A site built from small glycines, exposed hydrophobic side chains and charges of both signs poses a mixed chemical problem: a binder must fit against carbon surfaces while finding partners for the polar groups it covers. Here the site belongs to the bacterial ribonuclease VapC, and the binder is an antibody Fv. All structures and outcomes come from computation, with nothing measured at the bench.

Target: MRILLDTNTYVAFQYGHPGVVECVARATGIDFSTVVAGELLHGFHKGGRFDENRQRLHDFLSRPEVNVLPVTLNTADRFGRIMAALRTKGCPIPVNDVWIAAHAFESGADLVTFDRHFEAVEGLALKLITL

Starting design: VH: EVQLQESGPSLVKPSQTLSLTCSVTGDSITTKDWSWIRKFPGNKLEYMGYIKKSGDTYYHPSLKSRISITRDTSKNQYYLQLNSVTTEDTATYYCARDDLDYWGQGTSVTVSS VL: DIVLTQSPATLSVTPGDSVSLSCRASQSIGLALHWYQQKSHESPRLLIKYLSIRVSGIPSRFSGSGSGTDFTLSINSVETEDFGMYFCQQSDDLPYTFGGGTKLEIK

Predicted structure:
Amino acid sequence: MRILLDTNTYVAFQYGHPGVVECVARATGIDFSTVVAGELLHGFHKGGRFDENRQRLHDFLSRPEVNVLPVTLNTADRFGRIMAALRTKGCPIPVNDVWIAAHAFESGADLVTFDRHFEAVEGLALKLITL
Amino acid sequence: EVQLQESGPSLVKPSQTLSLTCSVTGDSITTKDWSWIRKFPGNKLEYMGYIKKSGDTYYHPSLKSRISITRDTSKNQYYLQLNSVTTEDTATYYCARDDLDYWGQGTSVTVSS
Amino acid sequence: DIVLTQSPATLSVTPGDSVSLSCRASQSIGLALHWYQQKSHESPRLLIKYLSIRVSGIPSRFSGSGSGTDFTLSINSVETEDFGMYFCQQSDDLPYTFGGGTKLEIK
């Protein structure tokens, strides 16, 4: 099965979270959102370990099973549909999480997350991991 | 097994320089980042700074004018130098690896006339 | 600087009790919250890294939880060796900062 990690599950993978490590080990392919990459790089710039963290990200993205997803007009259409549906339901989630959900929809991957707020996104395939 | 050990004076006079050594065994100091942390009386911990495996340093802004962290890779040691100490620098000083996963035993330093 | 506020300052319990220690951050720090134990005359010992990841060798009675700004260290069935100080620490932004600690003591 194909998976897509959100920002927190990528970080947890890198630091050895058993549930996320198992999930990555079973995956046949990994789609990777450029929105997640942006959040990670922002965090790397805030901390004192930018070079090490950037190298880890580079190594992960270089895996043959990892496919990096750009933001396109098709992504933007999906984003708009999700945002409108969430507003109608009164269940807002952070804007970047909506972009991440749009990428998971677009690629057909299971979104691997700790966050239950993604359950508000109708039709999204979720793999909820316990912290 | 990674081990860190602090060494240096236990008593320093005000206005003098505090100099501490961290000796590392079981790991190479050129492959990790290395930190200094201190614990004041009353259990307040302060992150003082680090030296990266590249040799680049970071210092807490409140200490930046007085602190120096250096290393000697041939001895597998890194060092803390804190200039112009006052009684407010009285603390237990720790060296630590990376994400603070390995700590030295700590060395108690009193600044007193 | 990111301020970490720990509560309570002191927690008095009997061995076998289950307890929760709180750490609150002055801004969101994501998963970058770590927990340390420090017993009398010892150096700090890392228990939990990145919110919920137990370090190798740490008993399963220790667990971490929370999100964003509110974090909890839980100890199920406190044992006599668990008494001591507990600190949270953030690594989201420099300078890294510690909480003021919670003392876990025998009732």
């Amino acid at each position: 099965m194909r998976i897509l990690l959100d920002t927190n599950t990528y970080v947890a993978f890198q630091y050895g979270h058993p549930g996320v490590v198992e999930c990555v080990a079973r995956a046949t392919g990994i789609d990777f959102s450029t929105v997640v990459a942006g959040e990670l790089l922002h965090g790397f710039h805030k901390g004192g370990r930018f070079d090490e963290n950037r190298q880890r990200l580079h190594d992960f993205l270089s895996r043959p099973e990892v496919n990096v997803l750009p933001v396109t007009l098709n992504t933007a259409d999906r984003f708009g549909r999700i945002m409108a549906a969430l507003r109608t339901k009164g269940c807002p989630i952070p804007v970047n999480d909506v972009w991440i959900a749009a990428h998971a929809f677009e690629s057909g991957a299971d979104l691997v997350t700790f966050d239950r707020h993604f359950e508000a996104v109708e039709g999204l395939a979720l793999k909820l991991i316990t912290l | 097994e990674v081990q860190l050990q602090e060494s240096g004076p236990s008593l320093v006079k005000p206005s003098q320089t505090l100099s501490l050594t961290c000796s590392v065994t079981g790991d190479s100091i050129t492959t990790k980042d290395w930190s200094w942390i201190r614990k004041f009386p009353g259990n307040k911990l302060e992150y003082m700074g680090y030296i990266k495996k590249s040799g680049d340093t970071y210092y807490h802004p409140s200490l930046k004018s007085r602190i120096s962290i250096t290393r000697d890779t041939s001895k597998n040691q890194y060092y803390l130098q804190l200039n112009s100490v006052t009684t407010e620098d009285t603390a237990t000083y720790y060296c630590a690896r990376d994400d603070l996963d390995y700590w030295g035993q700590g060395t108690s330093v009193t600044v007193s006339s | 600087d990111i301020v970490l506020t720990q509560s309570p300052a002191t927690l008095s319990v009997t061995p076998g009790d289950s307890v929760s220690l709180s750490c609150r951050a002055s801004q969101s720090i994501g998963l970058a919250l770590h927990w340390y134990q420090q017993k009398s005359h010892e150096s700090p010992r890392l228990l939990i890294k990145y919110l919920s990841i137990r370090v190798s060798g740490i008993p399963s009675r220790f667990s971490g939880s929370g999100s964003g700004t509110d974090f909890t260290l839980s100890i199920n069935s406190v044992e006599t060796e668990d008494f001591g100080m507990y600190f949270c620490q953030q690594s989201d932004d420099l300078p890294y900062t510690f909480g003021g600690g919670t003392k876990l003591e025998i009732k």

Numbering runs sequentially along each chain, and antibody residues are marked heavy or light. The target presents Asn8, Val11, Ala12 and Tyr15 on a helix, with His17 and Leu131 in loops. A second patch runs from Lys46 through Gly47 and Gly48 to Arg49, near Glu52. The light chain meets both patches, and the heavy chain meets the second. Each variant is compared with the working design, the best so far.

Does light L31I+L94T improve binding to the target?

Prediction: No, it makes binding worse. Light Leu31 in CDR-L1 rests against target Asn8 and Val11, and light Leu94 in CDR-L3 covers target Gly47 and Gly48. With both replaced, the antibody cannot be placed reliably, so contacts cannot tell us which mutation is responsible. Neither is kept.

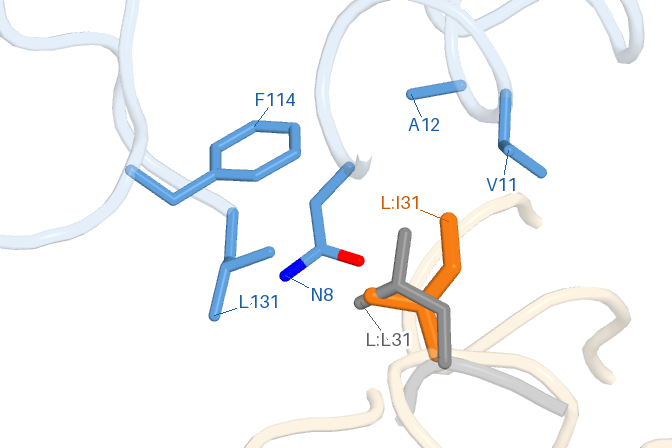
Light L31I near target Asn8, Val11 and Ala12, with the old side chain gray, the new one orange and target residues blue. Throughout, dashed lines are the polar contacts of just the one model drawn; only those that persist from model to model count as bonds in the text.

Is binding preserved in the light S91D variant?

Prediction: Preserved and improved. Light Ser91 in CDR-L3 has no lasting target contact, whereas aspartate forms a salt bridge with target Arg49. Heavy Asp98 also gains a backbone hydrogen bond to that arginine, and light Asp93 meets target Lys46. Pairing the arginine's charge plausibly steadies the whole loop. S91D enters the working design.

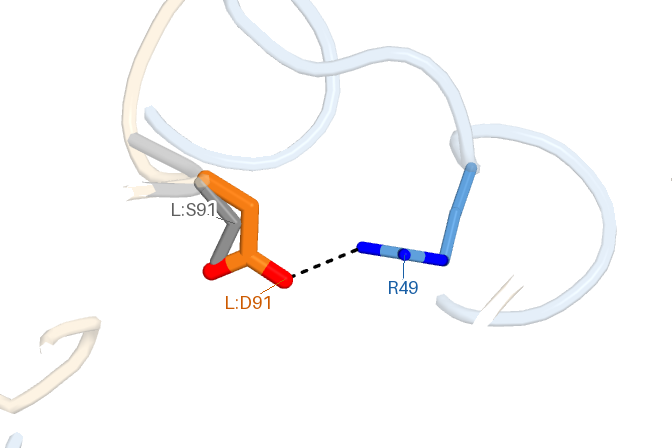
Light S91D with target Arg49.

How does light G30N fare against the working design?

Prediction: About equally. Glycine and asparagine both only graze target Asn8 from CDR-L1, suggesting that this position lies at the rim. A salt bridge appears between heavy Lys52 and target Glu52 without evident benefit. Light Gly30 stays.

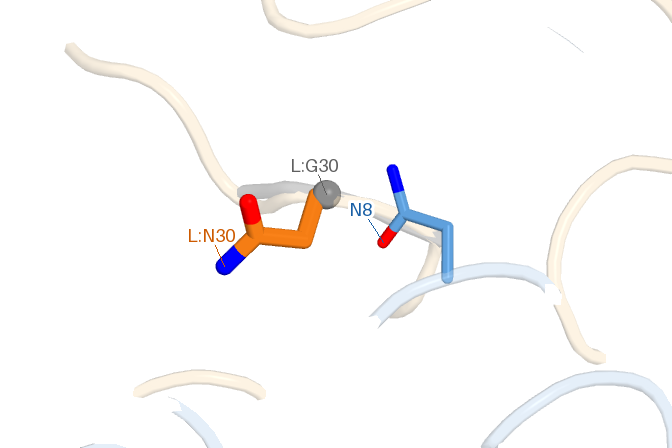
Light G30N with target Asn8.

Does light D91E+L94P strengthen binding?

Prediction: No, it makes binding far worse. In the working design, light Asp91 pairs with target Arg49, while light Leu94 touches target Gly47 and shares a backbone hydrogen bond with target Lys46. The variant has no dependable placement. Glutamate lengthens the acid, and proline removes a backbone NH and restricts the loop, so either could be at fault. Both are dropped.

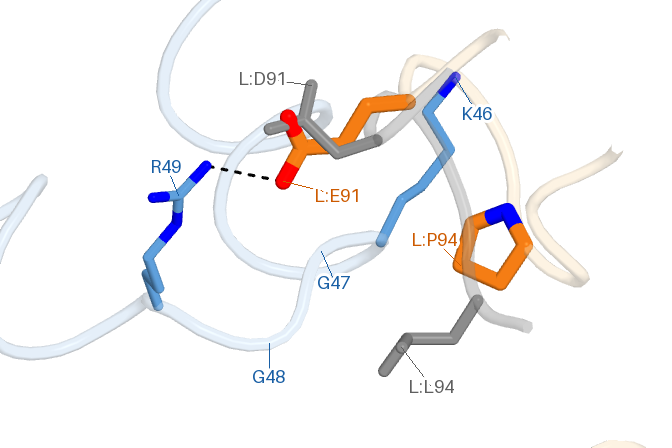
Light D91E+L94P with target Lys46, Gly47, Gly48 and Arg49.

Does binding survive in the light L94S variant?

Prediction: No, it is greatly reduced, and the modelled complex becomes uncertain. This time light Leu94 is the only residue changed. Serine could in principle make the same backbone hydrogen bond with target Lys46, so the likelier loss is leucine's nonpolar cover over target Gly47. Leucine stays.

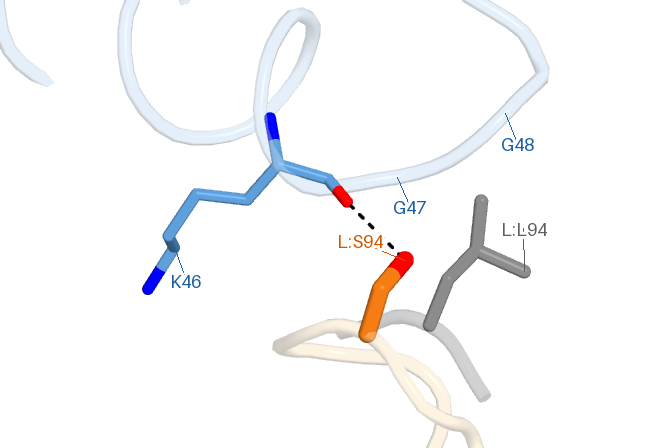
Light L94S with target Lys46, Gly47 and Gly48.

How does light K49V+S52M compare with the working design?

Prediction: It fares worse. Light Lys49, in the framework, brushes target Tyr15, and valine loses that touch. In CDR-L2, light Met52 presses against target His17 and Leu131, which serine only skims, and light Tyr50 gains contact with target Val11. The added contacts do not explain the decline, and the pair is discarded.

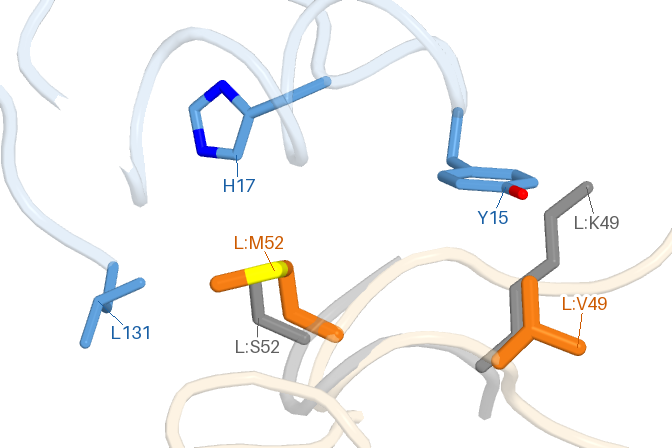
Light K49V+S52M with target Tyr15, His17 and Leu131.

Does light L94M improve binding?

Prediction: No, it makes binding far worse. No trustworthy arrangement emerges to replace light Leu94's contacts with target Lys46 and Gly47. Methionine is hydrophobic and similar in size, but unbranched and more flexible, which suggests that shape matters here as well as greasiness. The working design is unchanged.

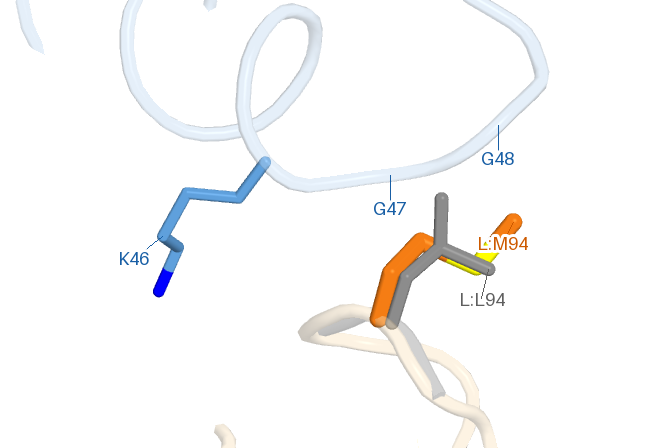
Light L94M with target Lys46, Gly47 and Gly48.

Is binding retained in the light Y50E variant?

Prediction: No, it is sharply reduced. Light Tyr50 in CDR-L2 lies against target Tyr15 and hydrogen-bonds to it. With glutamate, the antibody's position is unresolved. A charged carboxylate is probably a poor substitute for a broad ring on this aromatic surface, and tyrosine is kept.

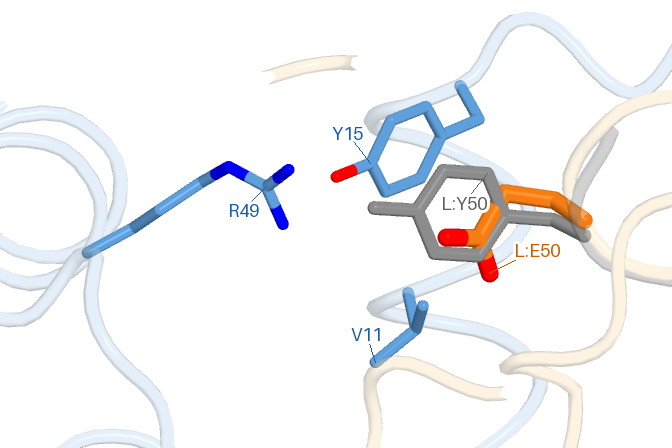
Light Y50E with target Val11, Tyr15 and Arg49.

How does light D93E fare against the working design?

Prediction: It fares better. Both acids lean on target Lys46 from CDR-L3, and with glutamate the neighboring light Leu94 also reaches target Gly48. No new salt bridge appears, so the extra methylene may simply let the loop sit more snugly. D93E is carried forward.

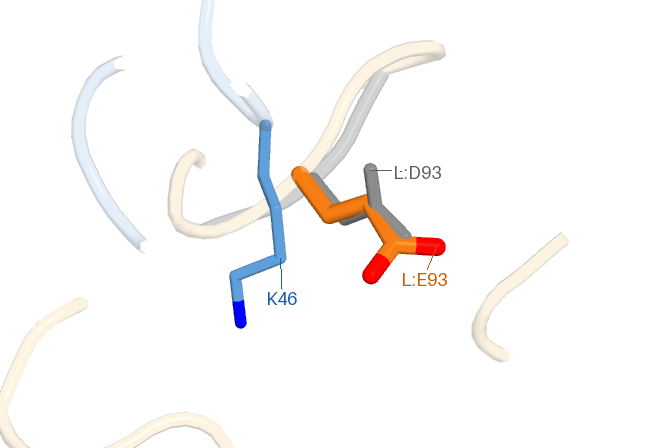
Light D93E with target Lys46.

Does light L31I+A32H improve binding to the target?

Prediction: Yes. Light Ile31 covers target Asn8, Val11 and Ala12, as leucine does in the working design. Light His32 lightly meets target Val11, where alanine has no stable contact. Light Tyr50 also gains contact with that valine and a hydrogen bond to target Tyr15. The pair may seat the light chain better on the helix, though neither mutation can be credited alone. Both join the working design.

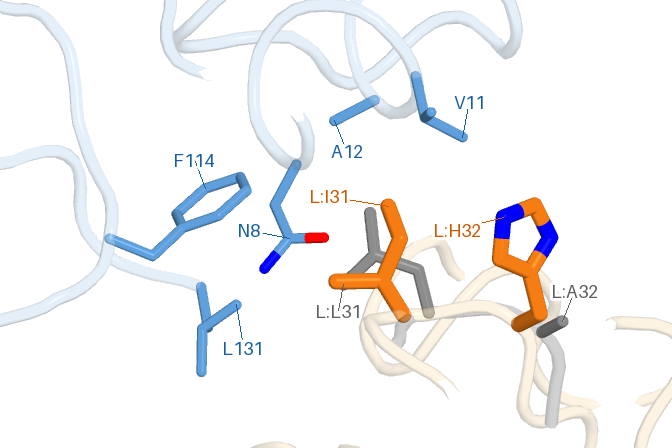
Light L31I+A32H with target Asn8, Val11 and Ala12.

Is binding preserved in the light I31L+H32K variant?

Prediction: No, it is reduced. Light Leu31 touches the same helix residues as isoleucine, but light Lys32 loses histidine's slight contact with target Val11. Light Tyr50 gives up its contact with that valine and its hydrogen bond to target Tyr15. A flexible cation may support this cluster less well than a ring, although the two mutations are not separated. Neither is adopted.

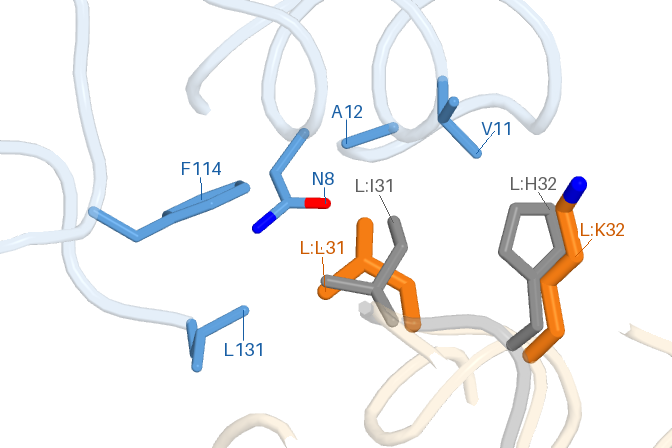
Light I31L+H32K with target Asn8, Val11 and Ala12.

Briefly, how does light D91S compare with the working design?

Prediction: It fares far worse. Restoring serine removes the salt bridge to target Arg49, leaves the position without a steady partner and shifts the antibody on the target. This single reversal supports the inference that the charge pair anchors the complex. Light Asp91 stays.

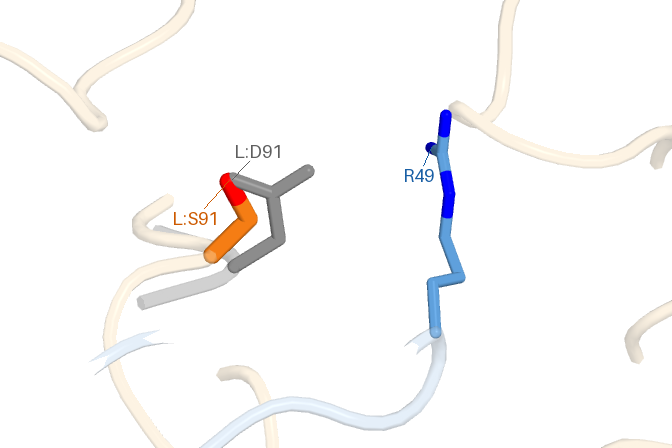
Light D91S with target Arg49.

Does light S52A+E93D strengthen binding?

Prediction: No, it makes binding worse. Light Ala52 meets target Leu131 as serine does, and light Asp93 still meets target Lys46, so the contacts offer no explanation. The decline fits the earlier preference for glutamate, but losing serine's hydroxyl could also contribute. Both mutations are set aside.

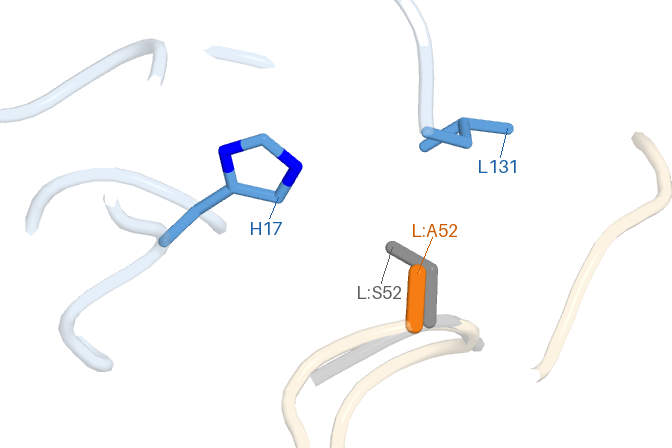
Light S52A with target His17 and Leu131.

Is binding maintained in the light L94I+Y96I variant?

Prediction: No, it is reduced. Light Ile94 keeps leucine's backbone hydrogen bond with target Lys46 and its cover over Gly47 and Gly48. Light Ile96, also in CDR-L3, cannot make tyrosine's hydrogen bond to the target Gly48 backbone. Heavy Tyr50 stops nestling against that glycine, heavy Lys52 loses its hydrogen bond there, and heavy Asp98 loses its backbone bond to target Arg49. A new salt bridge from heavy Asp33 to the arginine apparently fails to compensate. The missing tyrosine is a plausible cause, but is not tested alone. The pair is dropped.

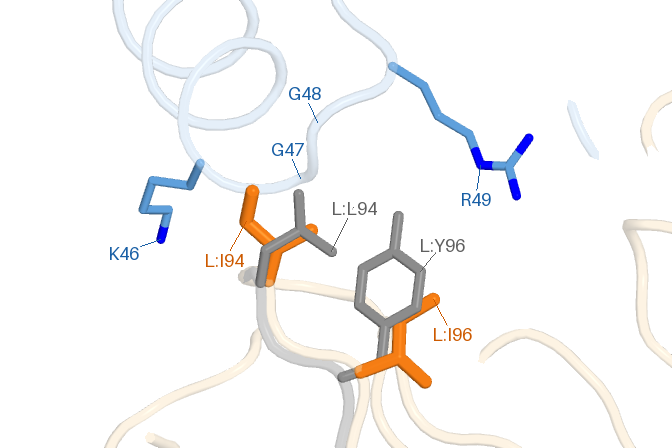
Light L94I+Y96I with target Lys46, Gly47, Gly48 and Arg49.

How does light G30N+Y50F fare against the working design?

Prediction: About equally. Light Asn30 again only skims target Asn8. Light Phe50 remains against target Val11 and Tyr15 but lacks tyrosine's hydrogen bond. Taken with the glutamate variant, this suggests that the ring matters more than its hydroxyl. Neither mutation is carried forward.

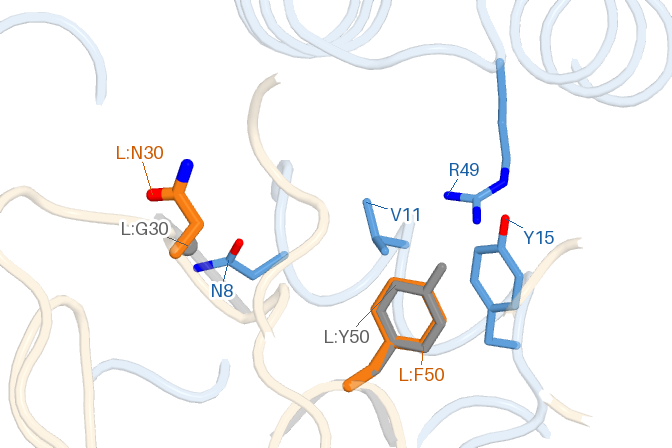
Light G30N+Y50F with target Asn8, Val11 and Tyr15.

The best design overall carries light L31I+A32H+S91D+D93E and an unchanged heavy chain. It is predicted to bind far better than the start, with a confidently modelled interface.

Final design: VH: EVQLQESGPSLVKPSQTLSLTCSVTGDSITTKDWSWIRKFPGNKLEYMGYIKKSGDTYYHPSLKSRISITRDTSKNQYYLQLNSVTTEDTATYYCARDDLDYWGQGTSVTVSS VL: DIVLTQSPATLSVTPGDSVSLSCRASQSIGIHLHWYQQKSHESPRLLIKYLSIRVSGIPSRFSGSGSGTDFTLSINSVETEDFGMYFCQQDDELPYTFGGGTKLEIK

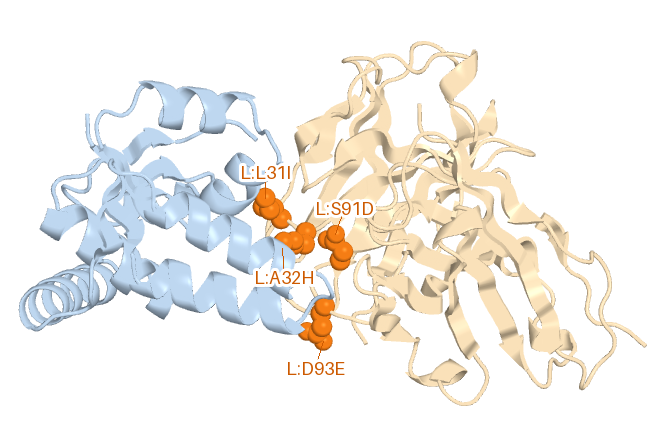
The whole final complex, with the target pale blue, the binder pale orange and side chains that differ from the start as orange spheres.

At the target's Lys46 to Arg49 stretch, the predictions favor charge pairing around closely covered glycines. Light Asp91 and heavy Asp98 pair with target Arg49, while light Asp92 pairs with target Lys46 and light Glu93 rests against it. Light Leu94 lies over the glycines, and light Tyr96, heavy Tyr50 and heavy Lys52 hydrogen-bond to the target Gly48 backbone.

Along the target helix, they favor an aromatic ring at light 50 and the combination of light Ile31 and His32. Light Leu51, Ser52 and Ile53 complete the contact around target Tyr15, His17 and Leu131, while light 30 accepts glycine or asparagine.

The predictions argue most strongly against removing the acid at light 91, putting glutamate at light 50, or exchanging light Leu94 for serine or even methionine. They also caution against judging a variant by added contacts alone.